# Mutating a minibinder against a DUF3565 protein

The target was a DUF3565 domain-containing protein from Minwuia.

Target sequence: MQRRITGFGLDDKGERFARLDCGHRQHVRHRPPFVERPWAESEAGRASMLGETLDCLRCDRLEMPDGVTPYRETPVFDQATVPAGLLKDHETKPGTWGRLEVLAGRMRCVFADPVGRAADLGAGENSPIPPEASHHVELHDGARFRVVFLRVAADGG

Starting binder sequence: QQNDKNKLYSRKEVLEGLEDELDTPELKKEFEKYVKKLPKKGSKYLTYEEAIKALKYVQKKYRR

All structures and effects on binding were computed rather than measured, and they may be mistaken.

## Variant 1: p.Leu27Val and p.Ile52Arg

Together, p.Leu27Val in binder helix 3 and p.Ile52Arg in helix 5 were predicted to leave binding about the same. Ile52 had only grazed target Phe34, whereas arginine hydrogen-bonded to its backbone. Val27 brushed target Arg61, where leucine had made no lasting contact. Elsewhere, binder Asp23 gained a salt bridge to target Arg61. These additions brought no evident benefit, and the starting design remained the parent sequence.

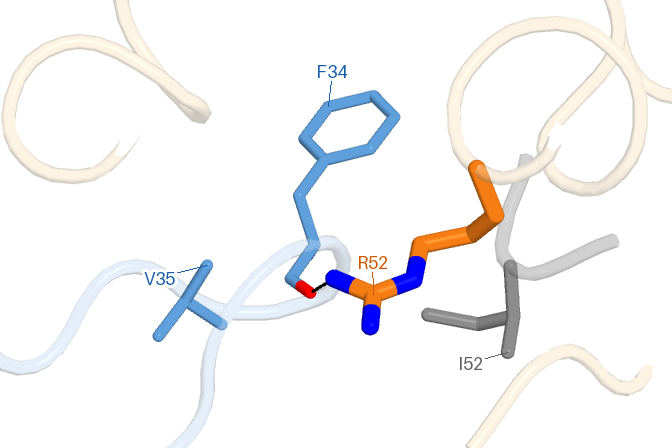
The p.Ile52Arg site beside target Phe34 and Val35, with the old side chain gray, the new one orange and target residues blue. Here and below, any dashes link polar atoms that lie close in one sampled model; a bond that most other predictions lack is treated as absent in the text.

## Variant 2: p.Glu19Ala and p.Leu27Ile

Predicted binding hardly changed with p.Glu19Ala in helix 2 and p.Leu27Ile in helix 3. Alanine gave up the salt bridges from Glu19 to target Arg29 and Arg31, while Ile27 lightly met target Leu57. Those bridges may have been dispensable, or offset by a new one between binder Arg63 and target Asp60. Neither mutation was kept.

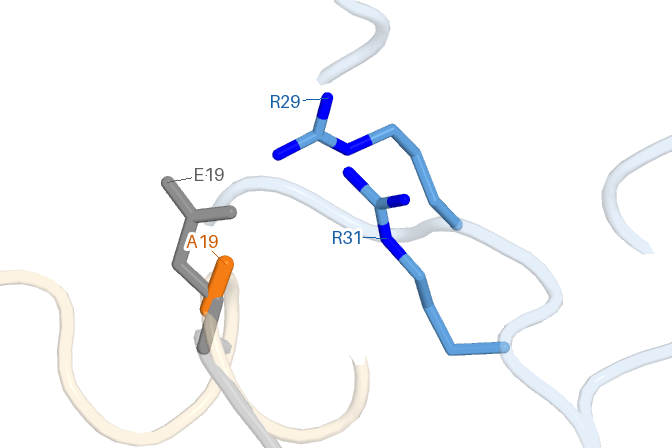
The p.Glu19Ala site with target Arg29 and Arg31.

## Variant 3: p.Ile52Val, p.Arg63Lys and p.Arg64His

Combining p.Ile52Val and p.Arg63Lys in helix 5 with p.Arg64His at the C terminus was predicted to impair binding. In the parent sequence, which was retained, Arg63 formed a salt bridge with target Asp55 and lay against target Leu57, while Arg64 hydrogen-bonded to the backbone of target Pro114. The variant could not be placed reliably on the target, so contacts could not explain the decline.

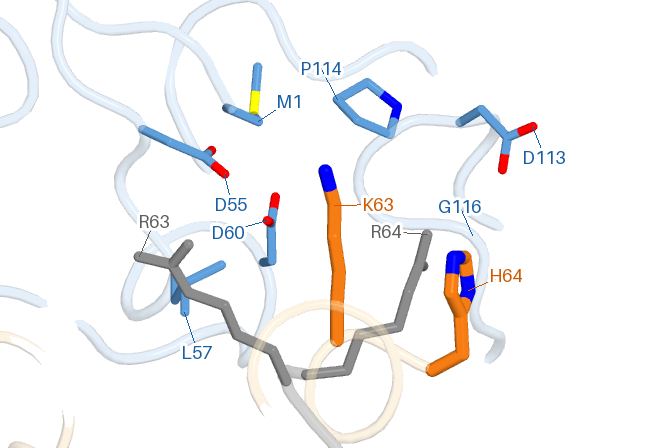
The p.Arg63Lys and p.Arg64His sites near target Asp55, Leu57, Asp60 and Pro114.

## Variant 4: p.Tyr48Leu

On its own, p.Tyr48Leu in helix 5 was predicted to improve binding. Both tyrosine and leucine rested against target Pro33 and Phe34, but the smaller, wholly nonpolar leucine may have fitted this hydrophobic loop patch better. Farther along the helix, binder Gln59 now met target Leu57, and binder Tyr62 gained packing and a hydrogen bond with target Arg61. Binder Asp20 lost its salt bridge to target Arg37. The variant became the parent sequence.

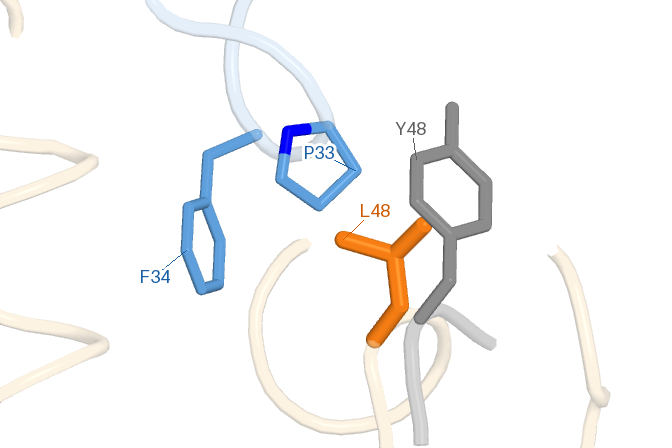
The p.Tyr48Leu site with target Pro33 and Phe34.

## Variant 5: p.Leu18Gly and p.Leu48Phe

A severe impairment of binding was predicted for p.Leu18Gly in helix 2 with p.Leu48Phe in helix 5. Both leucines had pressed against target Phe34, and without them no dependable model of the complex emerged. Glycine removes a side chain and tends to destabilize helices, making it a plausible cause, although its effect was not separated from that of phenylalanine. Both leucines stayed.

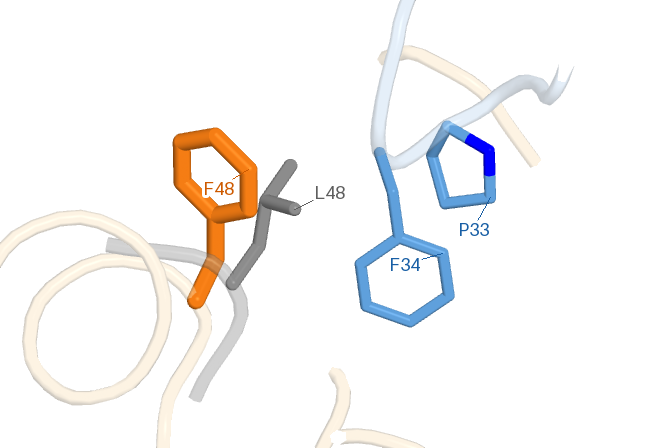
The p.Leu48Phe site with target Pro33 and Phe34, the variant overlaid on the earlier design's pose.

## Variant 6: p.Glu26Ala, p.Ile52Leu and p.Arg63Met

This variant carried p.Glu26Ala in helix 3 with p.Ile52Leu and p.Arg63Met in helix 5, a set predicted to impair binding. Binder Arg63 had formed salt bridges with target Asp55 and Asp60, whereas uncharged methionine only skimmed target Leu57 and Arg61. Binder Tyr62 also lost its hydrogen bond to target Arg61. Contacts at binder positions 26 and 52 were minimal before and after, so losing the arginine was the likeliest cause, despite salt bridges gained elsewhere. The variant was dropped.

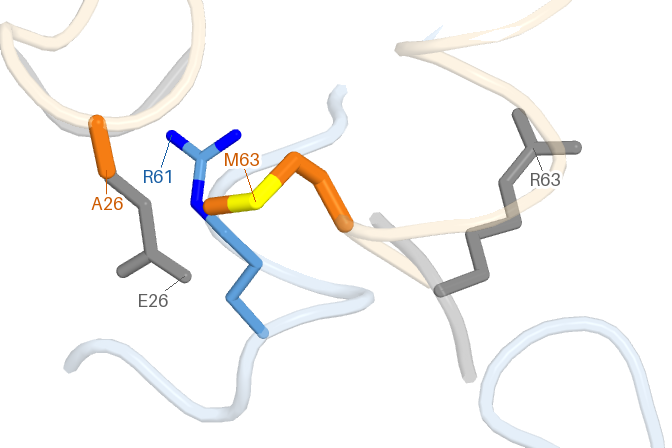
The p.Arg63Met and p.Glu26Ala sites with target Arg61, the old binder overlaid on the new pose.

## Variant 7: p.Gln2His

The helix 1 mutation p.Gln2His had essentially no predicted effect on binding. Neither side chain contacted the target consistently, as would be expected for a position outside the interface. The parent sequence kept Gln2.

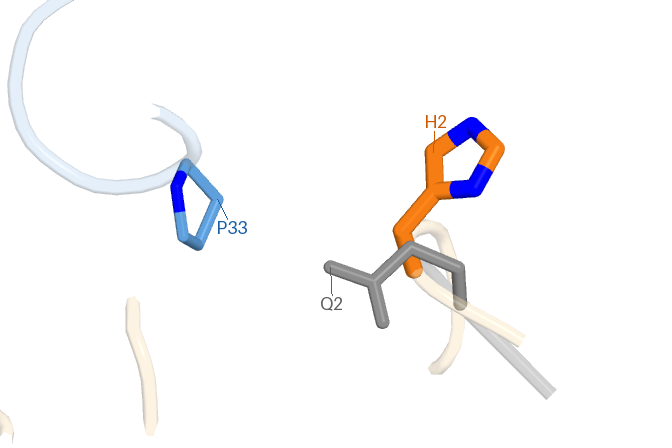
The p.Gln2His site, shown with target Pro33.

## Variant 8: p.Gly17Pro

In helix 2, p.Gly17Pro was predicted to impair binding greatly. Gly17 had sat just within reach of target Arg31, Phe34 and Val35, and the proline variant had no trustworthy placement. Proline lacks the backbone hydrogen needed for helical hydrogen bonding, so it may have distorted the helix or crowded the target loop. Glycine was retained.

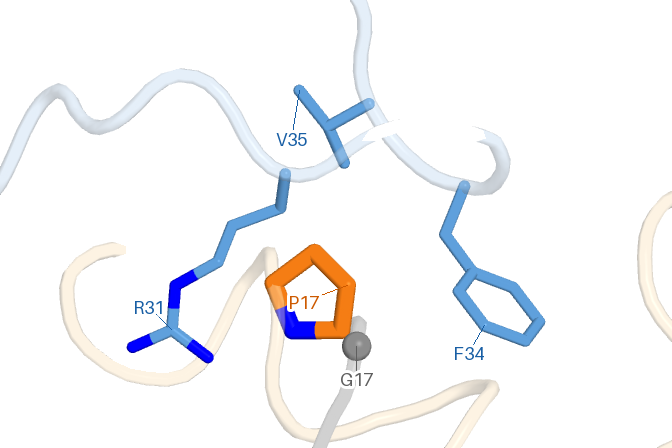
The p.Gly17Pro site with target Arg31, Phe34 and Val35, the variant overlaid on the earlier design's pose.

## Variant 9: p.Arg63Gln and p.Arg64Lys

At the binder's C-terminal end, p.Arg63Gln and p.Arg64Lys were predicted to impair binding. Neutral Gln63 lost the salt bridges to target Asp55 and Asp60, and binder Gln59 and Tyr62 lost their packing against target Leu57 and Arg61, respectively. A hydrogen bond from Lys64 to the backbone of target Pro114 and new salt bridges elsewhere apparently did not compensate. As in variant 6, this suggested that the acidic patch favored arginine. The parent sequence stood.

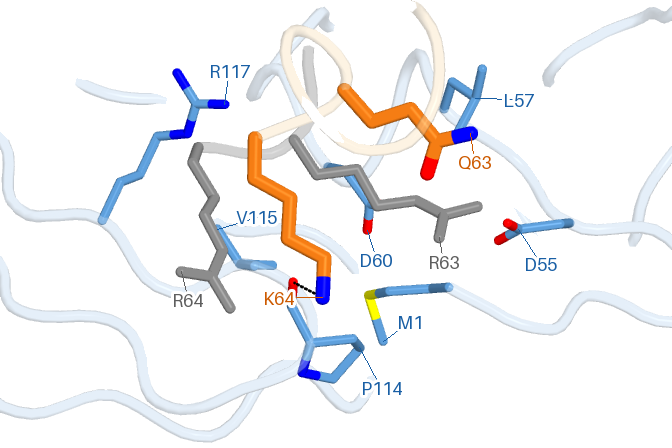
The p.Arg63Gln and p.Arg64Lys sites near target Asp55, Leu57, Asp60, Pro114 and Arg117.

## Variant 10: p.Glu16Ala and p.Arg64Met

Pairing p.Glu16Ala in helix 2 with the terminal p.Arg64Met was predicted to improve binding. Arg64 had made only glancing contact with target Arg117, whereas Met64 hydrogen-bonded to it through the binder backbone. The backbone of binder Tyr62 also gained a hydrogen bond to target Arg61. Ala16, like glutamate, merely brushed target Arg31. Removing a positive charge near target Arg117 may have let the terminus settle, although neither mutation was tested alone. Both were carried forward.

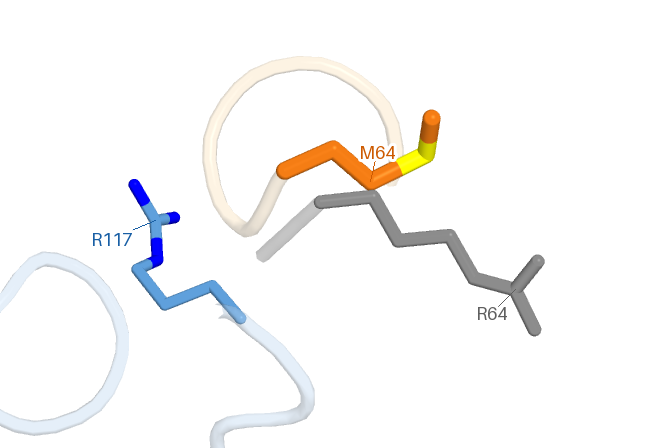
The p.Arg64Met site with target Arg117.

## Variant 11: p.Glu21Met, p.Glu30Leu and p.Ala54Gly

Binding was predicted to improve with p.Glu21Met in helix 2, p.Glu30Leu in helix 3 and p.Ala54Gly in helix 5. Met21 preserved the packing against target Val35 but gave up the glutamate's salt bridge to target Arg37. Binder positions 30 and 54 had no persistent target contact before or after. Elsewhere, the backbone of binder Asp23 hydrogen-bonded to target Arg58, and binder Leu27 settled against target Leu57. A nonpolar neighbor may have suited target Val35, but the other mutations could have helped indirectly. All three entered the parent sequence.

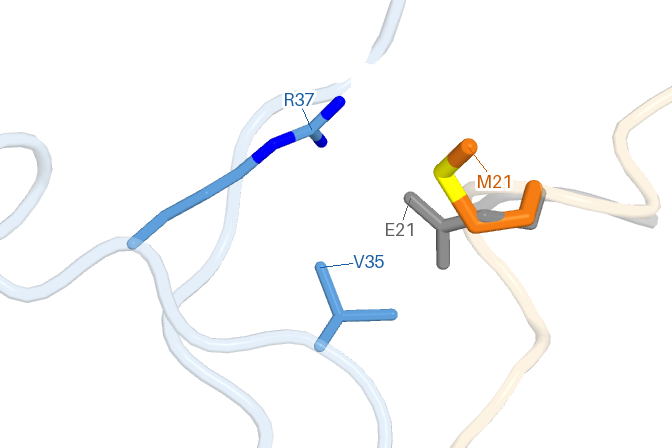
The p.Glu21Met site with target Val35 and Arg37.

## Variant 12: p.Leu18Ile, p.Glu19Asp and p.Leu48Ile

The mutations p.Leu18Ile and p.Glu19Asp in helix 2, with p.Leu48Ile in helix 5, were predicted to impair binding severely. The leucines had contacted target Phe34, and Glu19 had paired with target Arg29 and Arg31. The variant gave no reliable complex and was discarded. Isoleucine branches closer to the backbone than leucine, and aspartate is shorter than glutamate, so shape may have mattered even with charge and hydrophobicity conserved.

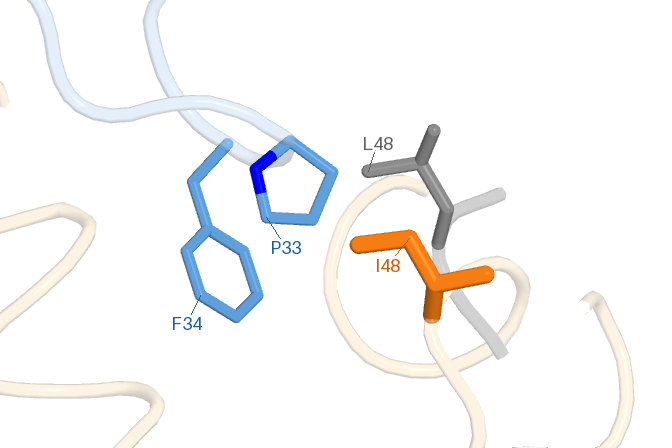
The p.Leu48Ile site with target Pro33 and Phe34.

## Variant 13: p.Glu19Lys and p.Glu26Phe

Introducing p.Glu19Lys in helix 2 and p.Glu26Phe in helix 3 was predicted to impair binding. Lys19 exchanged the salt bridges with target Arg29 and Arg31 for one with target Glu15, and put a positive charge near target Arg29. Binder Glu26 had by now paired with target Arg61, though close to the like-charged target Glu63, and phenylalanine held no stable contact there. Repulsion and lost charge pairing probably both contributed. Neither mutation was adopted.

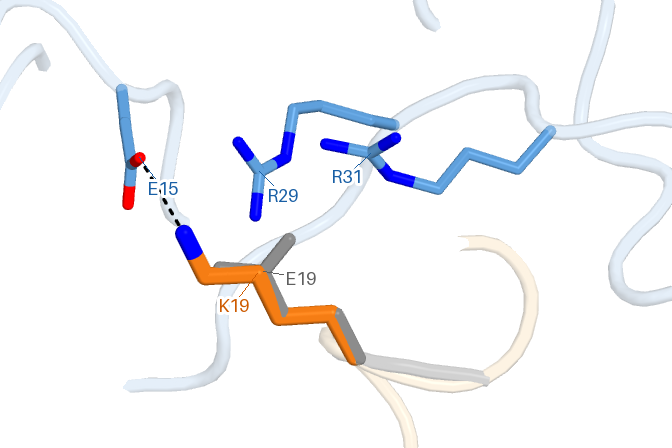
The p.Glu19Lys site with target Glu15, Arg29 and Arg31.

## Variant 14: p.Glu13Pro, p.Glu19Phe and p.Arg63Asp

With p.Glu13Pro and p.Glu19Phe in helix 2 and p.Arg63Asp in helix 5, predicted binding was greatly impaired. Glu13 had only grazed target Phe34, but proline could have disturbed its helix. Phe19 could not replace the glutamate's salt bridges, and Asp63 would presumably have repelled target Asp55 and Asp60. With the variant's position on the target uncertain, these remained inferences. The parent sequence was unchanged.

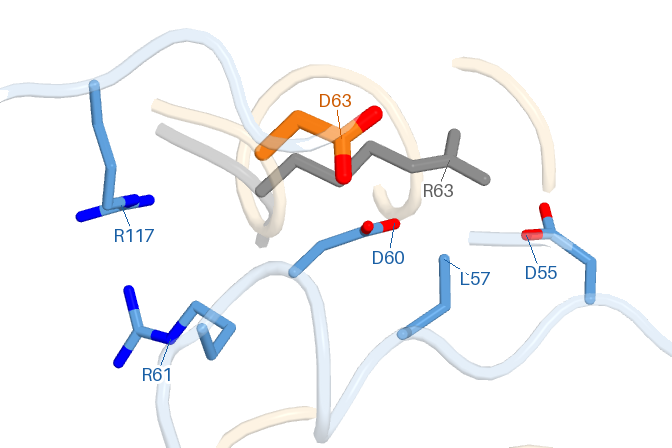
The p.Arg63Asp site near target Asp55, Leu57 and Asp60, the variant overlaid on the earlier design's pose.

## Variant 15: p.Leu18Tyr, p.Glu19Asp and p.Arg63Phe

Jointly, p.Leu18Tyr and p.Glu19Asp in helix 2 and p.Arg63Phe in helix 5 were predicted to impair binding sharply. No credible bound arrangement was found. Tyrosine may have been too bulky for the leucine's place against target Phe34, and phenylalanine lacked the charge to pair with target Asp55 and Asp60. The variant was set aside.

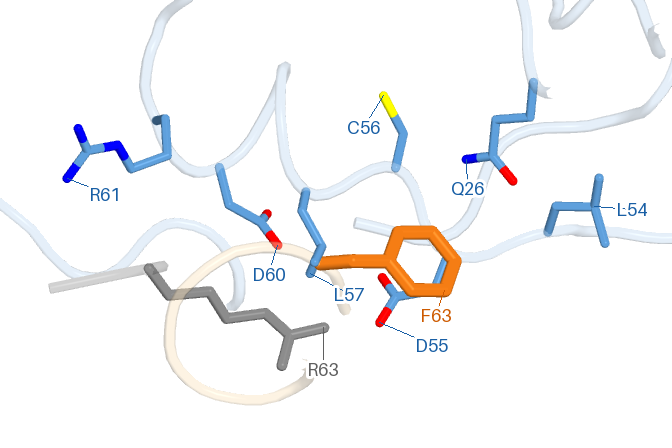
The p.Arg63Phe site near target Asp55, Leu57 and Asp60, the variant overlaid on the earlier design's pose.

## Variant 16: p.Glu19Tyr, p.Thr24Trp and p.Glu26Asp

The combination of p.Glu19Tyr in helix 2, p.Thr24Trp in the following loop and p.Glu26Asp in helix 3 was predicted to impair binding heavily. Both glutamates had paired with target arginines, while Thr24 had lightly touched target Arg58. Disrupted charge pairing or added bulk could have been responsible, but the modelled complex was too uncertain to tell. None of the mutations was kept.

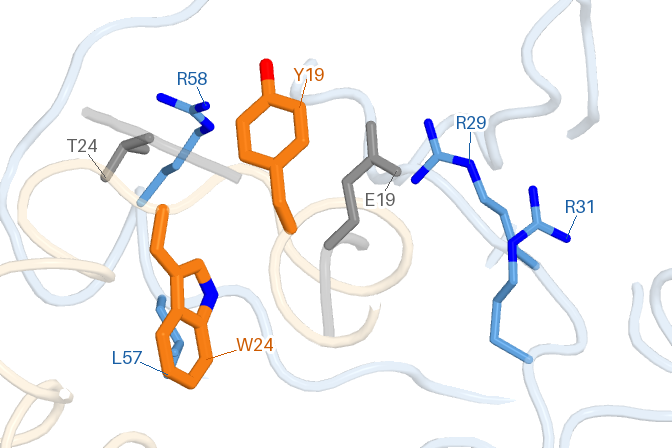
The p.Glu19Tyr and p.Thr24Trp sites with target Arg29, Arg31, Leu57 and Arg58.

## Variant 17: p.Ala16Glu, p.Gly17Ala and p.Ala51Trp

Taken together, p.Ala16Glu and p.Gly17Ala in helix 2 and p.Ala51Trp in helix 5 were predicted to impair binding severely. The small Gly17 and Ala51 had both bordered target Phe34, and the variant could not be positioned with confidence. Since earlier designs had tolerated Glu16, crowding, particularly by tryptophan, seemed the likelier cause. The parent sequence was retained.

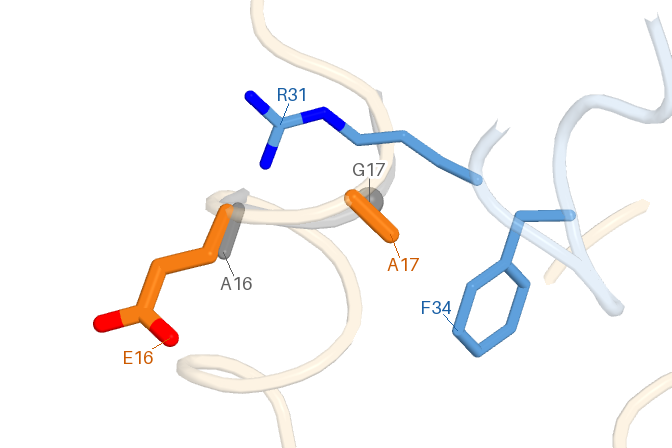
The p.Gly17Ala and p.Ala16Glu sites with target Arg31 and Phe34.

## The final design

The best design was variant 11, which was predicted to bind far better than the start. It carried p.Glu16Ala, p.Glu21Met, p.Glu30Leu, p.Tyr48Leu, p.Ala54Gly and p.Arg64Met, and its interface was modelled with confidence.

Final binder sequence: QQNDKNKLYSRKEVLAGLEDMLDTPELKKLFEKYVKKLPKKGSKYLTLEEAIKGLKYVQKKYRM

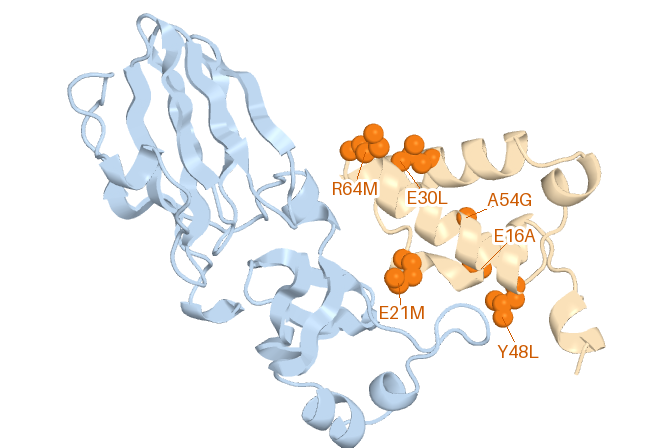
The final complex, with the target pale blue, the binder pale orange and side chains that differ from the start as orange spheres.

## What the predictions favored

The predictions favored a close, largely nonpolar fit around target Pro33, Phe34 and Val35, supplied by binder Tyr9, Val14, Leu18, Met21, Leu48 and Ala51. Leucine in place of tyrosine at position 48 was the only improvement traced to a single mutation. A second packing site, target Leu57, was covered by binder Leu27, Gln59, Tyr62 and Arg63.

Around these sites, the predictions favored complementary charges. Binder Glu19 and Asp20 faced the target loop bearing Arg29 and Arg31, although one variant tolerated alanine at position 19. Binder Glu26 paired with target Arg61, and binder Arg63 with target Asp55 and Asp60; every variant that replaced Arg63 fared worse, though each carried other mutations. An uncharged residue at binder position 64 appeared to suit target Arg117.

The clearest thing to avoid was proline at binder position 17. Evidence from combined mutations also argued against replacing Leu18, adding bulk at positions 17 and 51, and reversing the charge at position 19 or 63.